The target is a CENP-V/GFA domain-containing protein from leotiomyceta, possibly a single domain of it: MEGTCLCGAVTVTINDSELFSRPRGHLCHCLNCRKTASSAFGSNLAIESEKVTIKGAENMNVYADYDTTSGKCVRRHFCKTCGNPIQSIAEAYPGKTILKMGIFEKVMTPEWESFVKDRHPWISGLEGAVQFKAESGGEKV

The starting binder is an antibody Fv, made of a heavy and a light variable domain: VH: EVQLVESGGGLVQPGGSLRLSCAASGFIFRKSPMTWVRQAPGKGLEWVSVINIKGNTYYADSVKGRFTISRHNSKNTLFLQMNSLRAEDTAVYYCARPRNGVEGAVWGQGTTVTVSS VL: DIQMTQSPSSLSASVGDRVTITCRASQSIDDGLNWYQQKPGKAPKLLIFAAYVLDTGAPSRFSGSGSGTDFTLTISSLQPEDFATYYCQQDQISGPITFGQGTKLEIK

Predicted starting complex, target first:
Amino acid sequence: MEGTCLCGAVTVTINDSELFSRPRGHLCHCLNCRKTASSAFGSNLAIESEKVTIKGAENMNVYADYDTTSGKCVRRHFCKTCGNPIQSIAEAYPGKTILKMGIFEKVMTPEWESFVKDRHPWISGLEGAVQFKAESGGEKV
Amino acid sequence: EVQLVESGGGLVQPGGSLRLSCAASGFIFRKSPMTWVRQAPGKGLEWVSVINIKGNTYYADSVKGRFTISRHNSKNTLFLQMNSLRAEDTAVYYCARPRNGVEGAVWGQGTTVTVSS
Amino acid sequence: DIQMTQSPSSLSASVGDRVTITCRASQSIDDGLNWYQQKPGKAPKLLIFAAYVLDTGAPSRFSGSGSGTDFTLTISSLQPEDFATYYCQQDQISGPITFGQGTKLEIK
Repeated sequence: MEGTCLCGAVTVTINDSELFSRPRGHLCHCLNCRKTASSAFGSNLAIESEKVTIKGAENMNVYADYDTTSGKCVRRHFCKTCGNPIQSIAEAYPGKTILKMGIFEKVMTPEWESFVKDRHPWISGLEGAVQFKAESGGEKV
Repeated sequence: EVQLVESGGGLVQPGGSLRLSCAASGFIFRKSPMTWVRQAPGKGLEWVSVINIKGNTYYADSVKGRFTISRHNSKNTLFLQMNSLRAEDTAVYYCARPRNGVEGAVWGQGTTVTVSS
Repeated sequence: DIQMTQSPSSLSASVGDRVTITCRASQSIDDGLNWYQQKPGKAPKLLIFAAYVLDTGAPSRFSGSGSGTDFTLTISSLQPEDFATYYCQQDQISGPITFGQGTKLEIK
């Protein structure tokens, strides 16, 4: 499955035959994900970096975000021409990339939502998705 | 405009102690991790320690148990307390702020520590 | 700690040459690899961040590539001011930060 940034300079390919049969996408309602997505929430896929091929990586810039709950860095990649968010590589999730799913035409149904304590009150929780109060895998609501 | 200025280097005997300081200006100090890196004469760069914005600290194996990194955010100051100094600790010590994508990496000019009888 | 091994340890080249320096991490560090240039008596200067991002003010003849364990710094056409020592650095701010042993680039 292929996605591109707005200007076409960066192309991301997901090489996973089980992508839609074994979905693992999530929505994140934390302020940093809302800012990154320029949206009411972030739409993410946490996937093994070896399953992802990026064409035009030299056309990305990286913001190193140190202002995280754990103090661990999140390196946020975006197209330096059109500003489109592409992926985040977090020290907390070694060997994985967090793809920003807005670059893909098709997005699998998210399996969980994180930071739902920060969800805007006019947004309902996604039916069937696990609802985490804060970080993924933590306290459920 | 962004500046890091190290101080507190000098000559010290083996087994002695020294406290290095790094005065920071021109950026929001509390929002950045800070590092110490050293360079022995004629040798390469060696990471010493890092402190993140949550106050967690990490050390190179060569200095664990002897060195303590700390920061005073309201005074924009980074510290390195060096105890049980050894001859192999002789180096120029730099403090550094990593790049965040808006501002580049910044290094001080270094302060020299000499551990010698 | 993660060990960073640079190759070669020293290199002689002429102005105009294409130069390649490699760095290998003892375990995967994702894109968390920086490249520094250091001239004698001066503090290091960042050239490449996150494996491939050219730092502001670094000349466009420098480029970086790689991910995981194997990384490359390339100088497309060597200039007189590029003779220096180059270091790779793994940069996990919440963990060990380590440098390679350095590559000294000299005039042939």

Binder residues carry the prefix H: or L: for the heavy or light chain, and target residues carry none. Numbering runs sequentially along each chain, without an antibody scheme.

The site includes strand residues M60 to A64, R75, H77, F78, I89 and K96, along with A57 in a helix. One loop contributes Y66 to K72, and another A90, E91 and Y93 to G95. All structures here are computed rather than measured, and each effect on binding reflects how a prediction model judges the interface.

Q: How does H:K31->N with L:G32->D compare with the starting design? H:K31 has no consistent contact, and L:G32 only grazes R75.

A: This mutant comes out far behind in the prediction. It cannot be placed reliably on the target, so there are no contacts to show which mutation is responsible. The starting design remains the running best.

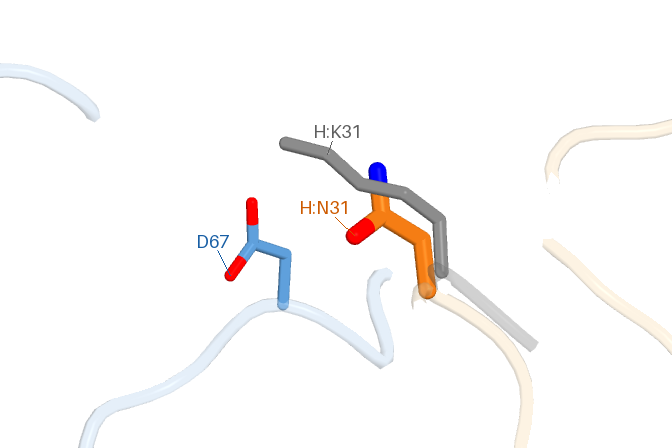
H:K31->N near D67, overlaid on the earlier pose, with the old side chain gray, the new one orange and target residues blue. The close-ups each come from a single predicted structure, whose polar contacts are dashed; the description keeps to bonds found in a majority of the models.

Q: What does H:R99->E do? The arginine hydrogen-bonds to N61 and the backbone of V62, while its own backbone bonds to Y66.

A: The mutant ranks about level and is not kept. Glutamate retains only the backbone bond to Y66, and H:N100 and L:Y52 lose some packing. The arginine's side-chain bonds therefore seem dispensable.

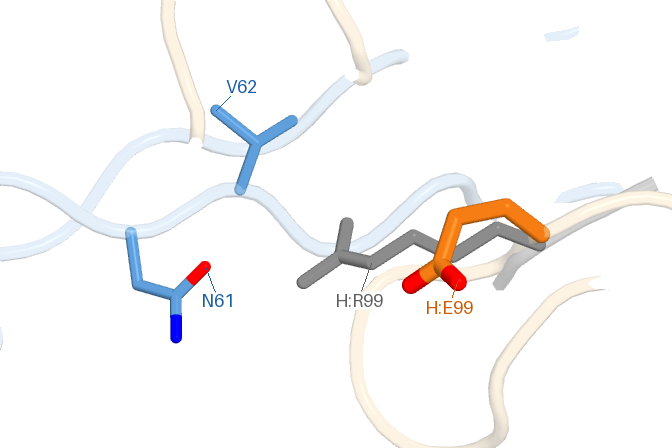
H:R99->E beside N61 and V62.

Q: What about L:A50->G with L:S94->Y? L:A50 rests against V62. L:S94 lies against K72 and hydrogen-bonds to E91 through both backbone and side chain.

A: The pair ranks lower. Neither new residue holds a contact, and L:D31 stops packing against R75 and I89. Glycine lacks the methyl group that meets V62, and tyrosine may be too large for the serine's place, so either could account for the drop.

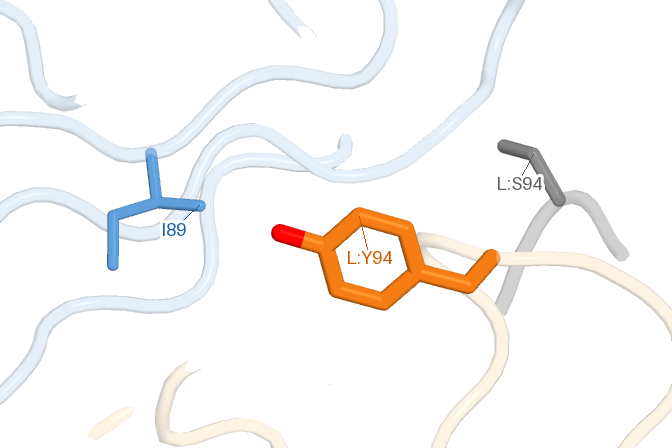
L:S94->Y with I89, the old binder overlaid on the new pose.

Q: How does L:G32->E fare together with L:S94->K? The glycine sits at the edge of R75, and the serine meets K72 and E91.

A: The mutant ranks far lower, and its position on the target is uncertain. On paper the new charges complement R75 and E91, but long side chains also need room, and K72 could repel a lysine. No contacts are available to test these ideas.

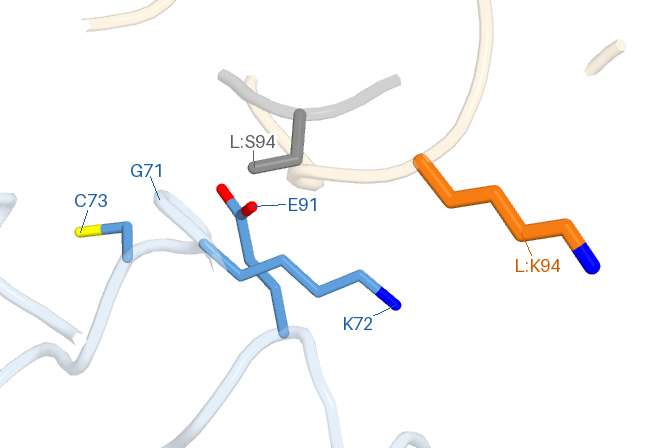
L:S94->K overlaid on the earlier pose, with G71, K72, C73 and E91.

Q: What follows from H:P33->G with L:F49->E? The proline lies against Y66, and the phenylalanine, a framework residue, covers V62 and A64.

A: This pair comes out behind in the prediction. Both positions lose their contacts, and H:P98 also leaves Y66. Lost nonpolar packing is a likely cause, since glycine has no side chain and glutamate is a poor partner for valine and alanine, though the two effects cannot be separated.

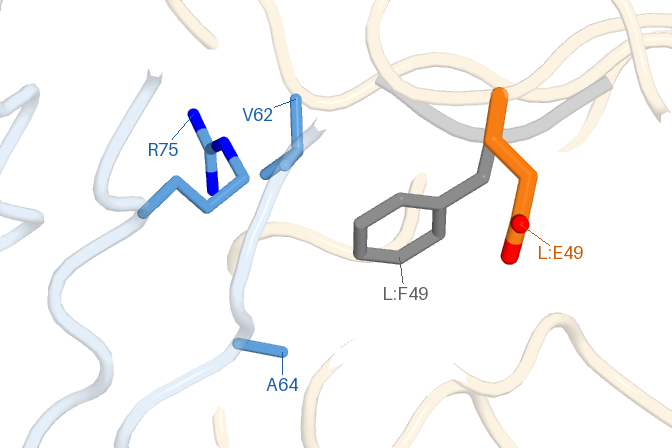
L:F49->E with V62, A64 and R75.

Q: What happens with L:G32->L alone, at the glycine that brushes R75?

A: It ranks lower. Leucine does pack against R75, and L:D91 gains a salt bridge to that arginine, but L:D31 loses its packing with R75 and I89, and L:Y52 its packing with H77. A side chain here probably crowds its neighbours, which would also fit the paired mutants carrying aspartate or glutamate.

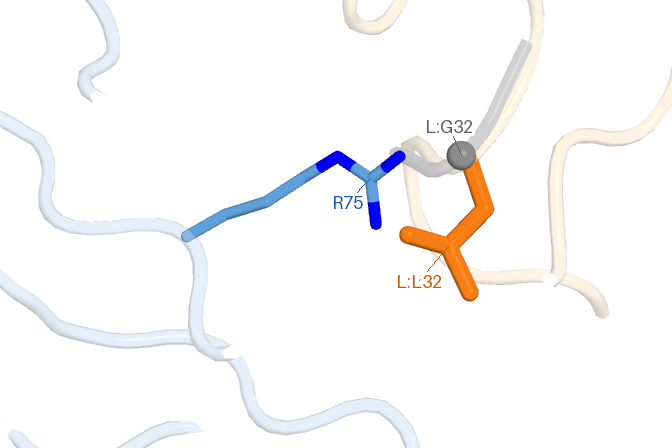
L:G32->L next to R75.

Q: Where does H:G101->L with L:I29->W land? H:G101 lightly touches V62 and Y63, and L:I29 just reaches R75.

A: It lands far behind in the prediction, with no dependable placement on the target. Both mutations add bulk and might distort their loops, but neither is tested alone.

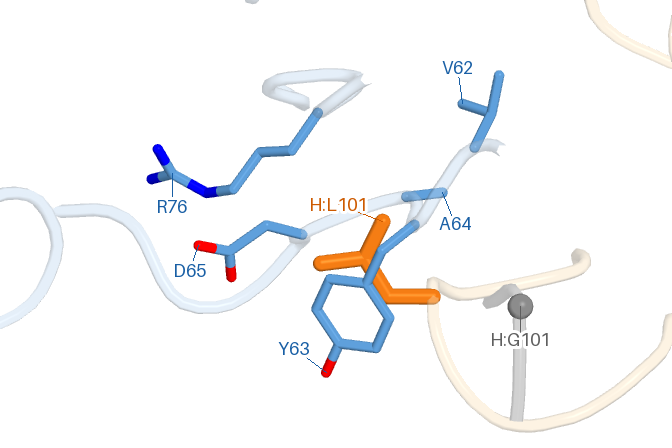
H:G101->L overlaid on the earlier pose, with V62 to D65 and R76.

Q: What is the effect of L:Y52->N with L:V53->K? The tyrosine packs against A57, M60, V62 and H77 and hydrogen-bonds to H77. The valine touches N61 and V62.

A: The mutant ranks far lower. Lysine stays against V62 and bonds to the backbones of A57 and M60, but asparagine makes no lasting contact, and H:N100 loses its hold on Y63, A64 and Y66. Plausibly the new polar bonds cannot replace a broad aromatic surface, although the lysine may share the blame.

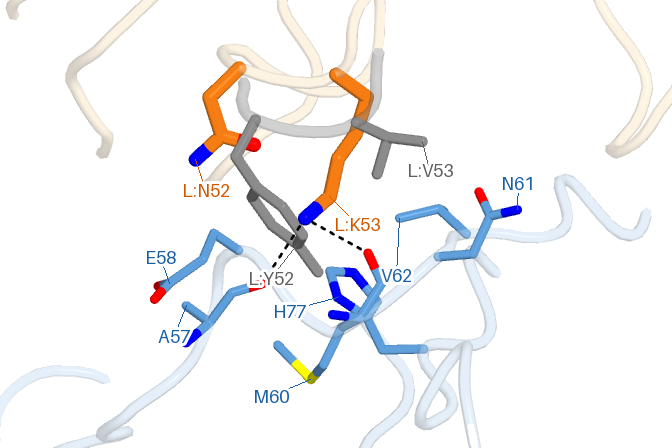
L:Y52->N and L:V53->K with A57, E58, M60, N61, V62 and H77.

Q: How does H:R99->H do, replacing the arginine that bonds to N61, V62 and Y66?

A: It roughly ties with the running best, which is still the starting design. Histidine keeps only the backbone bond to Y66. Elsewhere, H:N56 gains a bond to the backbone of S70, while H:N100 and L:Y52 shed some packing. The position appears tolerant of quite different side chains.

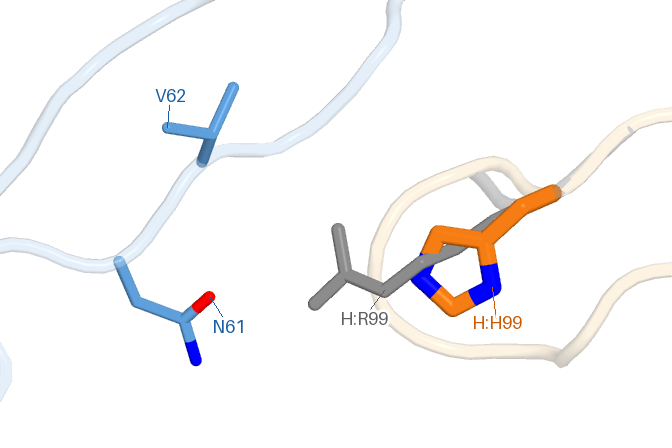
H:R99->H beside N61 and V62.

Q: And H:R99->P, at the same arginine with its bonds to N61, V62 and Y66?

A: Proline comes out ahead in the prediction, and this mutant becomes the running best. The backbone bond to Y66 remains, while H:N100 loses packing with Y66 and L:Y52 with A57. These contacts resemble those with glutamate and histidine, so they do not explain the gain. Proline's restricted backbone may steady the CDR-H3 loop.

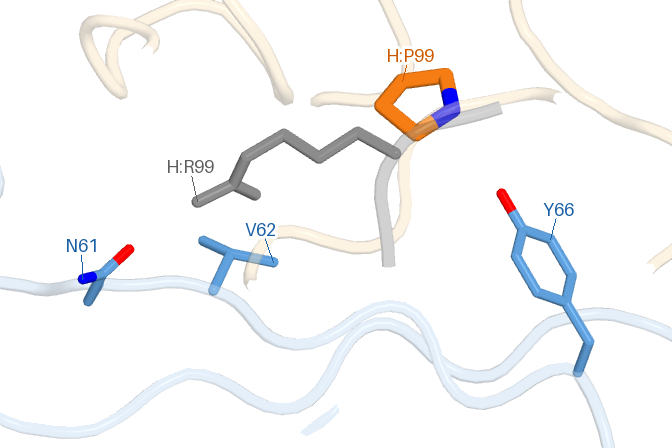
H:R99->P with N61, V62 and Y66.

Q: What does H:N100->V do on this new background? The asparagine shares a backbone-to-backbone hydrogen bond with A64.

A: The ranking hardly moves, and the mutation is not kept. Valine packs against Y66, H:G101 takes over the A64 bond, H:V102 reaches F78, and L:Y52 regains A57. Meanwhile H:P98 and H:P99 lose their contacts with Y66, so gains and losses may cancel.

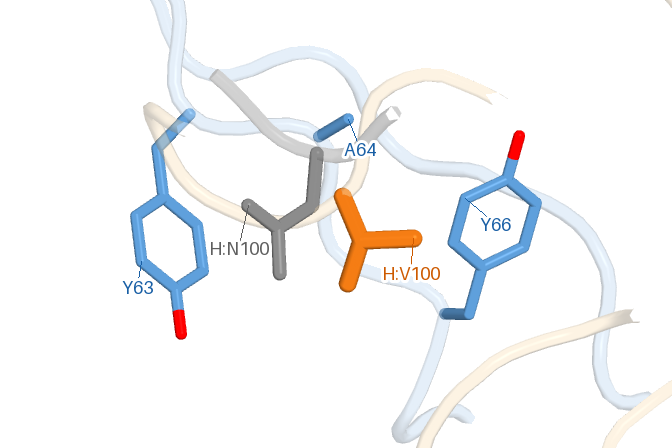
H:N100->V with Y63, A64 and Y66.

Q: What comes of H:P99->R with L:P96->S? H:P99 bonds to Y66 through its backbone, and L:P96 has no regular contact with the target.

A: The mutant ranks higher, and both mutations are carried forward. Arginine again bonds to N61 and V62, while the serine makes no consistent contact. H:N52 and H:K54 pick up S70 and L:F49 reaches R75, but L:I93 loses its Y66 packing and E91 bond, and L:S94 leaves K72.

With arginine restored, L:P96->S is the only difference from the starting design, so it accounts for the advance over that design. Its effect is presumably indirect: removing proline may let CDR-L3 relax and the interface resettle.

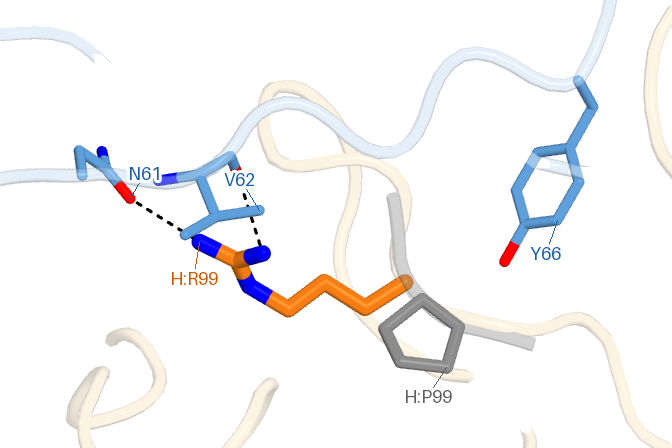
H:P99->R with N61, V62 and Y66.

Q: How does L:G95->T compare, at a glycine that holds no contact with the target?

A: It comes out about even and is not adopted. Threonine makes no stable contact either, and H:K54 slips off S70. There seems to be room here for a small side chain.

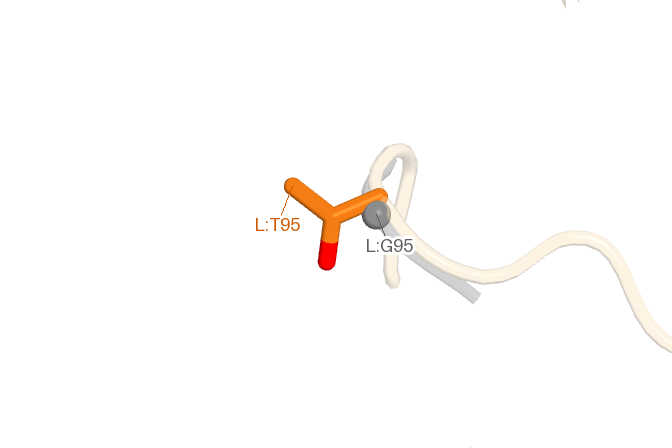
L:G95->T, with no target residue near enough to draw.

Q: What about L:Q92->S with L:S94->R? In the running best, L:Q92 hydrogen-bonds to R75 and L:S94 to E91.

A: The prediction puts this pair far behind. The new serine has no lasting contact, the arginine only skims P94, and L:D31 loses its packing with R75 and I89. The missing hydrogen bonds are a likely cause, though neither mutation is isolated. Arginine forms no salt bridge with E91, a reminder that opposite charges also need suitable geometry.

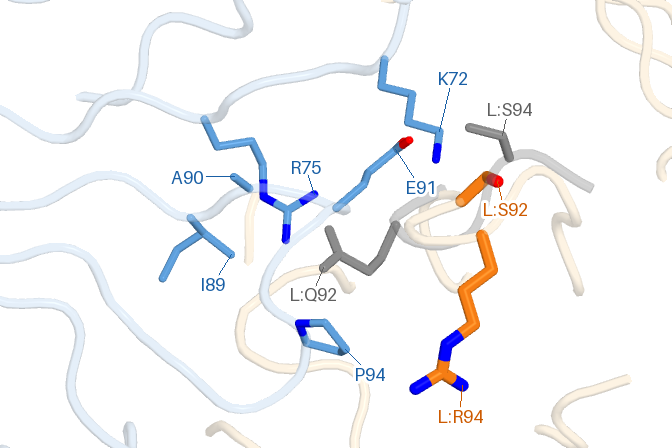
L:Q92->S and L:S94->R with K72, R75, I89, A90, E91 and P94.

Q: How does H:N56->S fare with L:Q92->W? H:N56 hydrogen-bonds to the backbone of S70, and L:Q92 to R75.

A: This mutant ranks far lower. Tryptophan packs against I89, A90 and E91, but both original hydrogen bonds disappear. H:K54 also leaves S70 and G71, and L:D31 loses packing with R75. The added surface apparently cannot repay these losses, whichever mutation matters more.

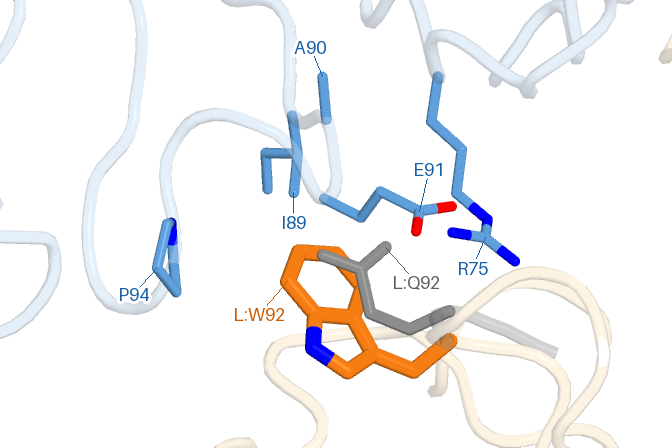
L:Q92->W with R75, I89, A90, E91 and P94.

Q: What results from H:R99->S with L:I93->D? The arginine bonds to N61 and V62, and the isoleucine now only grazes E91.

A: The pair ranks about the same, leaving the running best unchanged. Serine lightly touches A64 and Y66, and aspartate brings its negative charge close to that of E91. H:K54 gains a salt bridge with D67 and a bond to the backbone of T68, which may offset that repulsion and some lost packing.

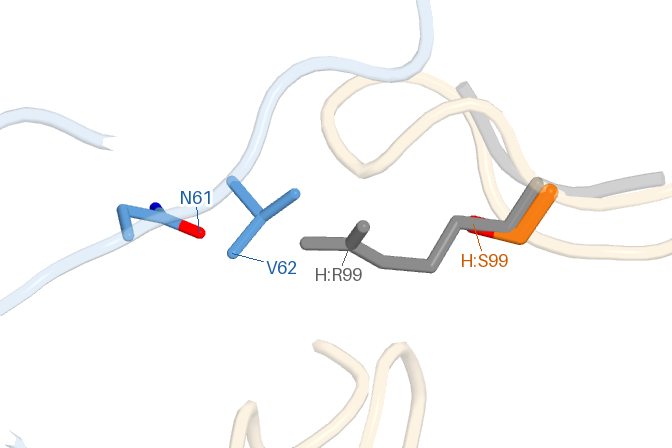
H:R99->S beside N61 and V62.

Q: What does H:N100->V do together with L:G95->T? The asparagine's backbone bonds to that of A64, and the glycine has no consistent contact.

A: The pair comes out ahead in the prediction, and both mutations are kept. Valine packs against Y66, while threonine brushes K72 and E91. A nonpolar side chain against the tyrosine ring plausibly helps, yet each mutation alone gives a tie. Because valine's solo test has prolines at H:99 and L:96, the gain could reflect either the pairing or the changed background.

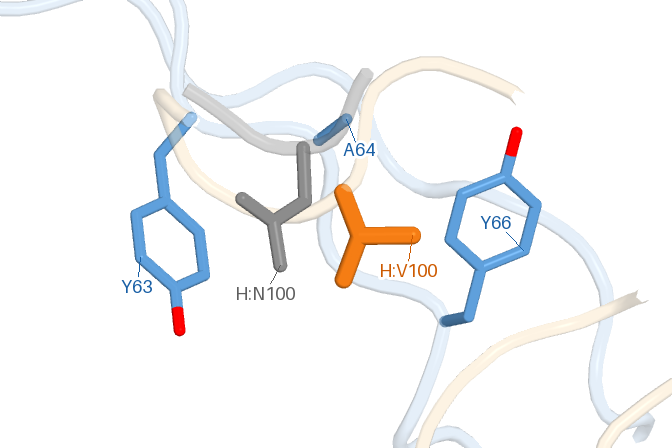
H:N100->V with Y63, A64 and Y66.

This last mutant is the best design overall. It carries H:N100->V, L:G95->T and L:P96->S, ranks far higher than the starting design, and has a confidently predicted interface.

Its sequence is: VH: EVQLVESGGGLVQPGGSLRLSCAASGFIFRKSPMTWVRQAPGKGLEWVSVINIKGNTYYADSVKGRFTISRHNSKNTLFLQMNSLRAEDTAVYYCARPRVGVEGAVWGQGTTVTVSS VL: DIQMTQSPSSLSASVGDRVTITCRASQSIDDGLNWYQQKPGKAPKLLIFAAYVLDTGAPSRFSGSGSGTDFTLTISSLQPEDFATYYCQQDQISTSITFGQGTKLEIK

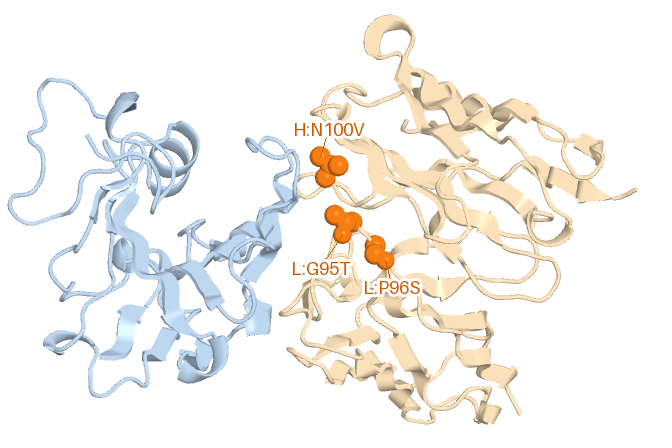
The final complex, with the target pale blue, the binder pale orange and side chains that differ from the start as orange spheres.

Against this target, the predictions favor aromatic and small nonpolar side chains over the strands. L:F49, L:A50 and L:V53 gather around V62, L:Y52 spans A57, M60 and H77, and H:V102 meets Y63 and F78. Compact nonpolar residues, H:P33 and H:V100, sit against Y66, while the backbone of H:G101 pairs with A64.

Around that packing they favor well-placed polar groups: acidic L:D31 and the amide of L:Q92 at R75, small L:S94 at E91, and H:N52 and H:N56 along the backbone of S70. H:99 accepts varied side chains despite the arginine's hydrogen bonds, whereas serine is preferred to proline at L:96 without steadily touching the target.

The predictions argue for keeping L:G32 as glycine. With less certainty, because the evidence comes from paired mutations, they also argue against adding bulk at H:G101 or L:S94, swapping the rings of L:F49 and L:Y52 for polar groups, or making L:Q92 much smaller or larger.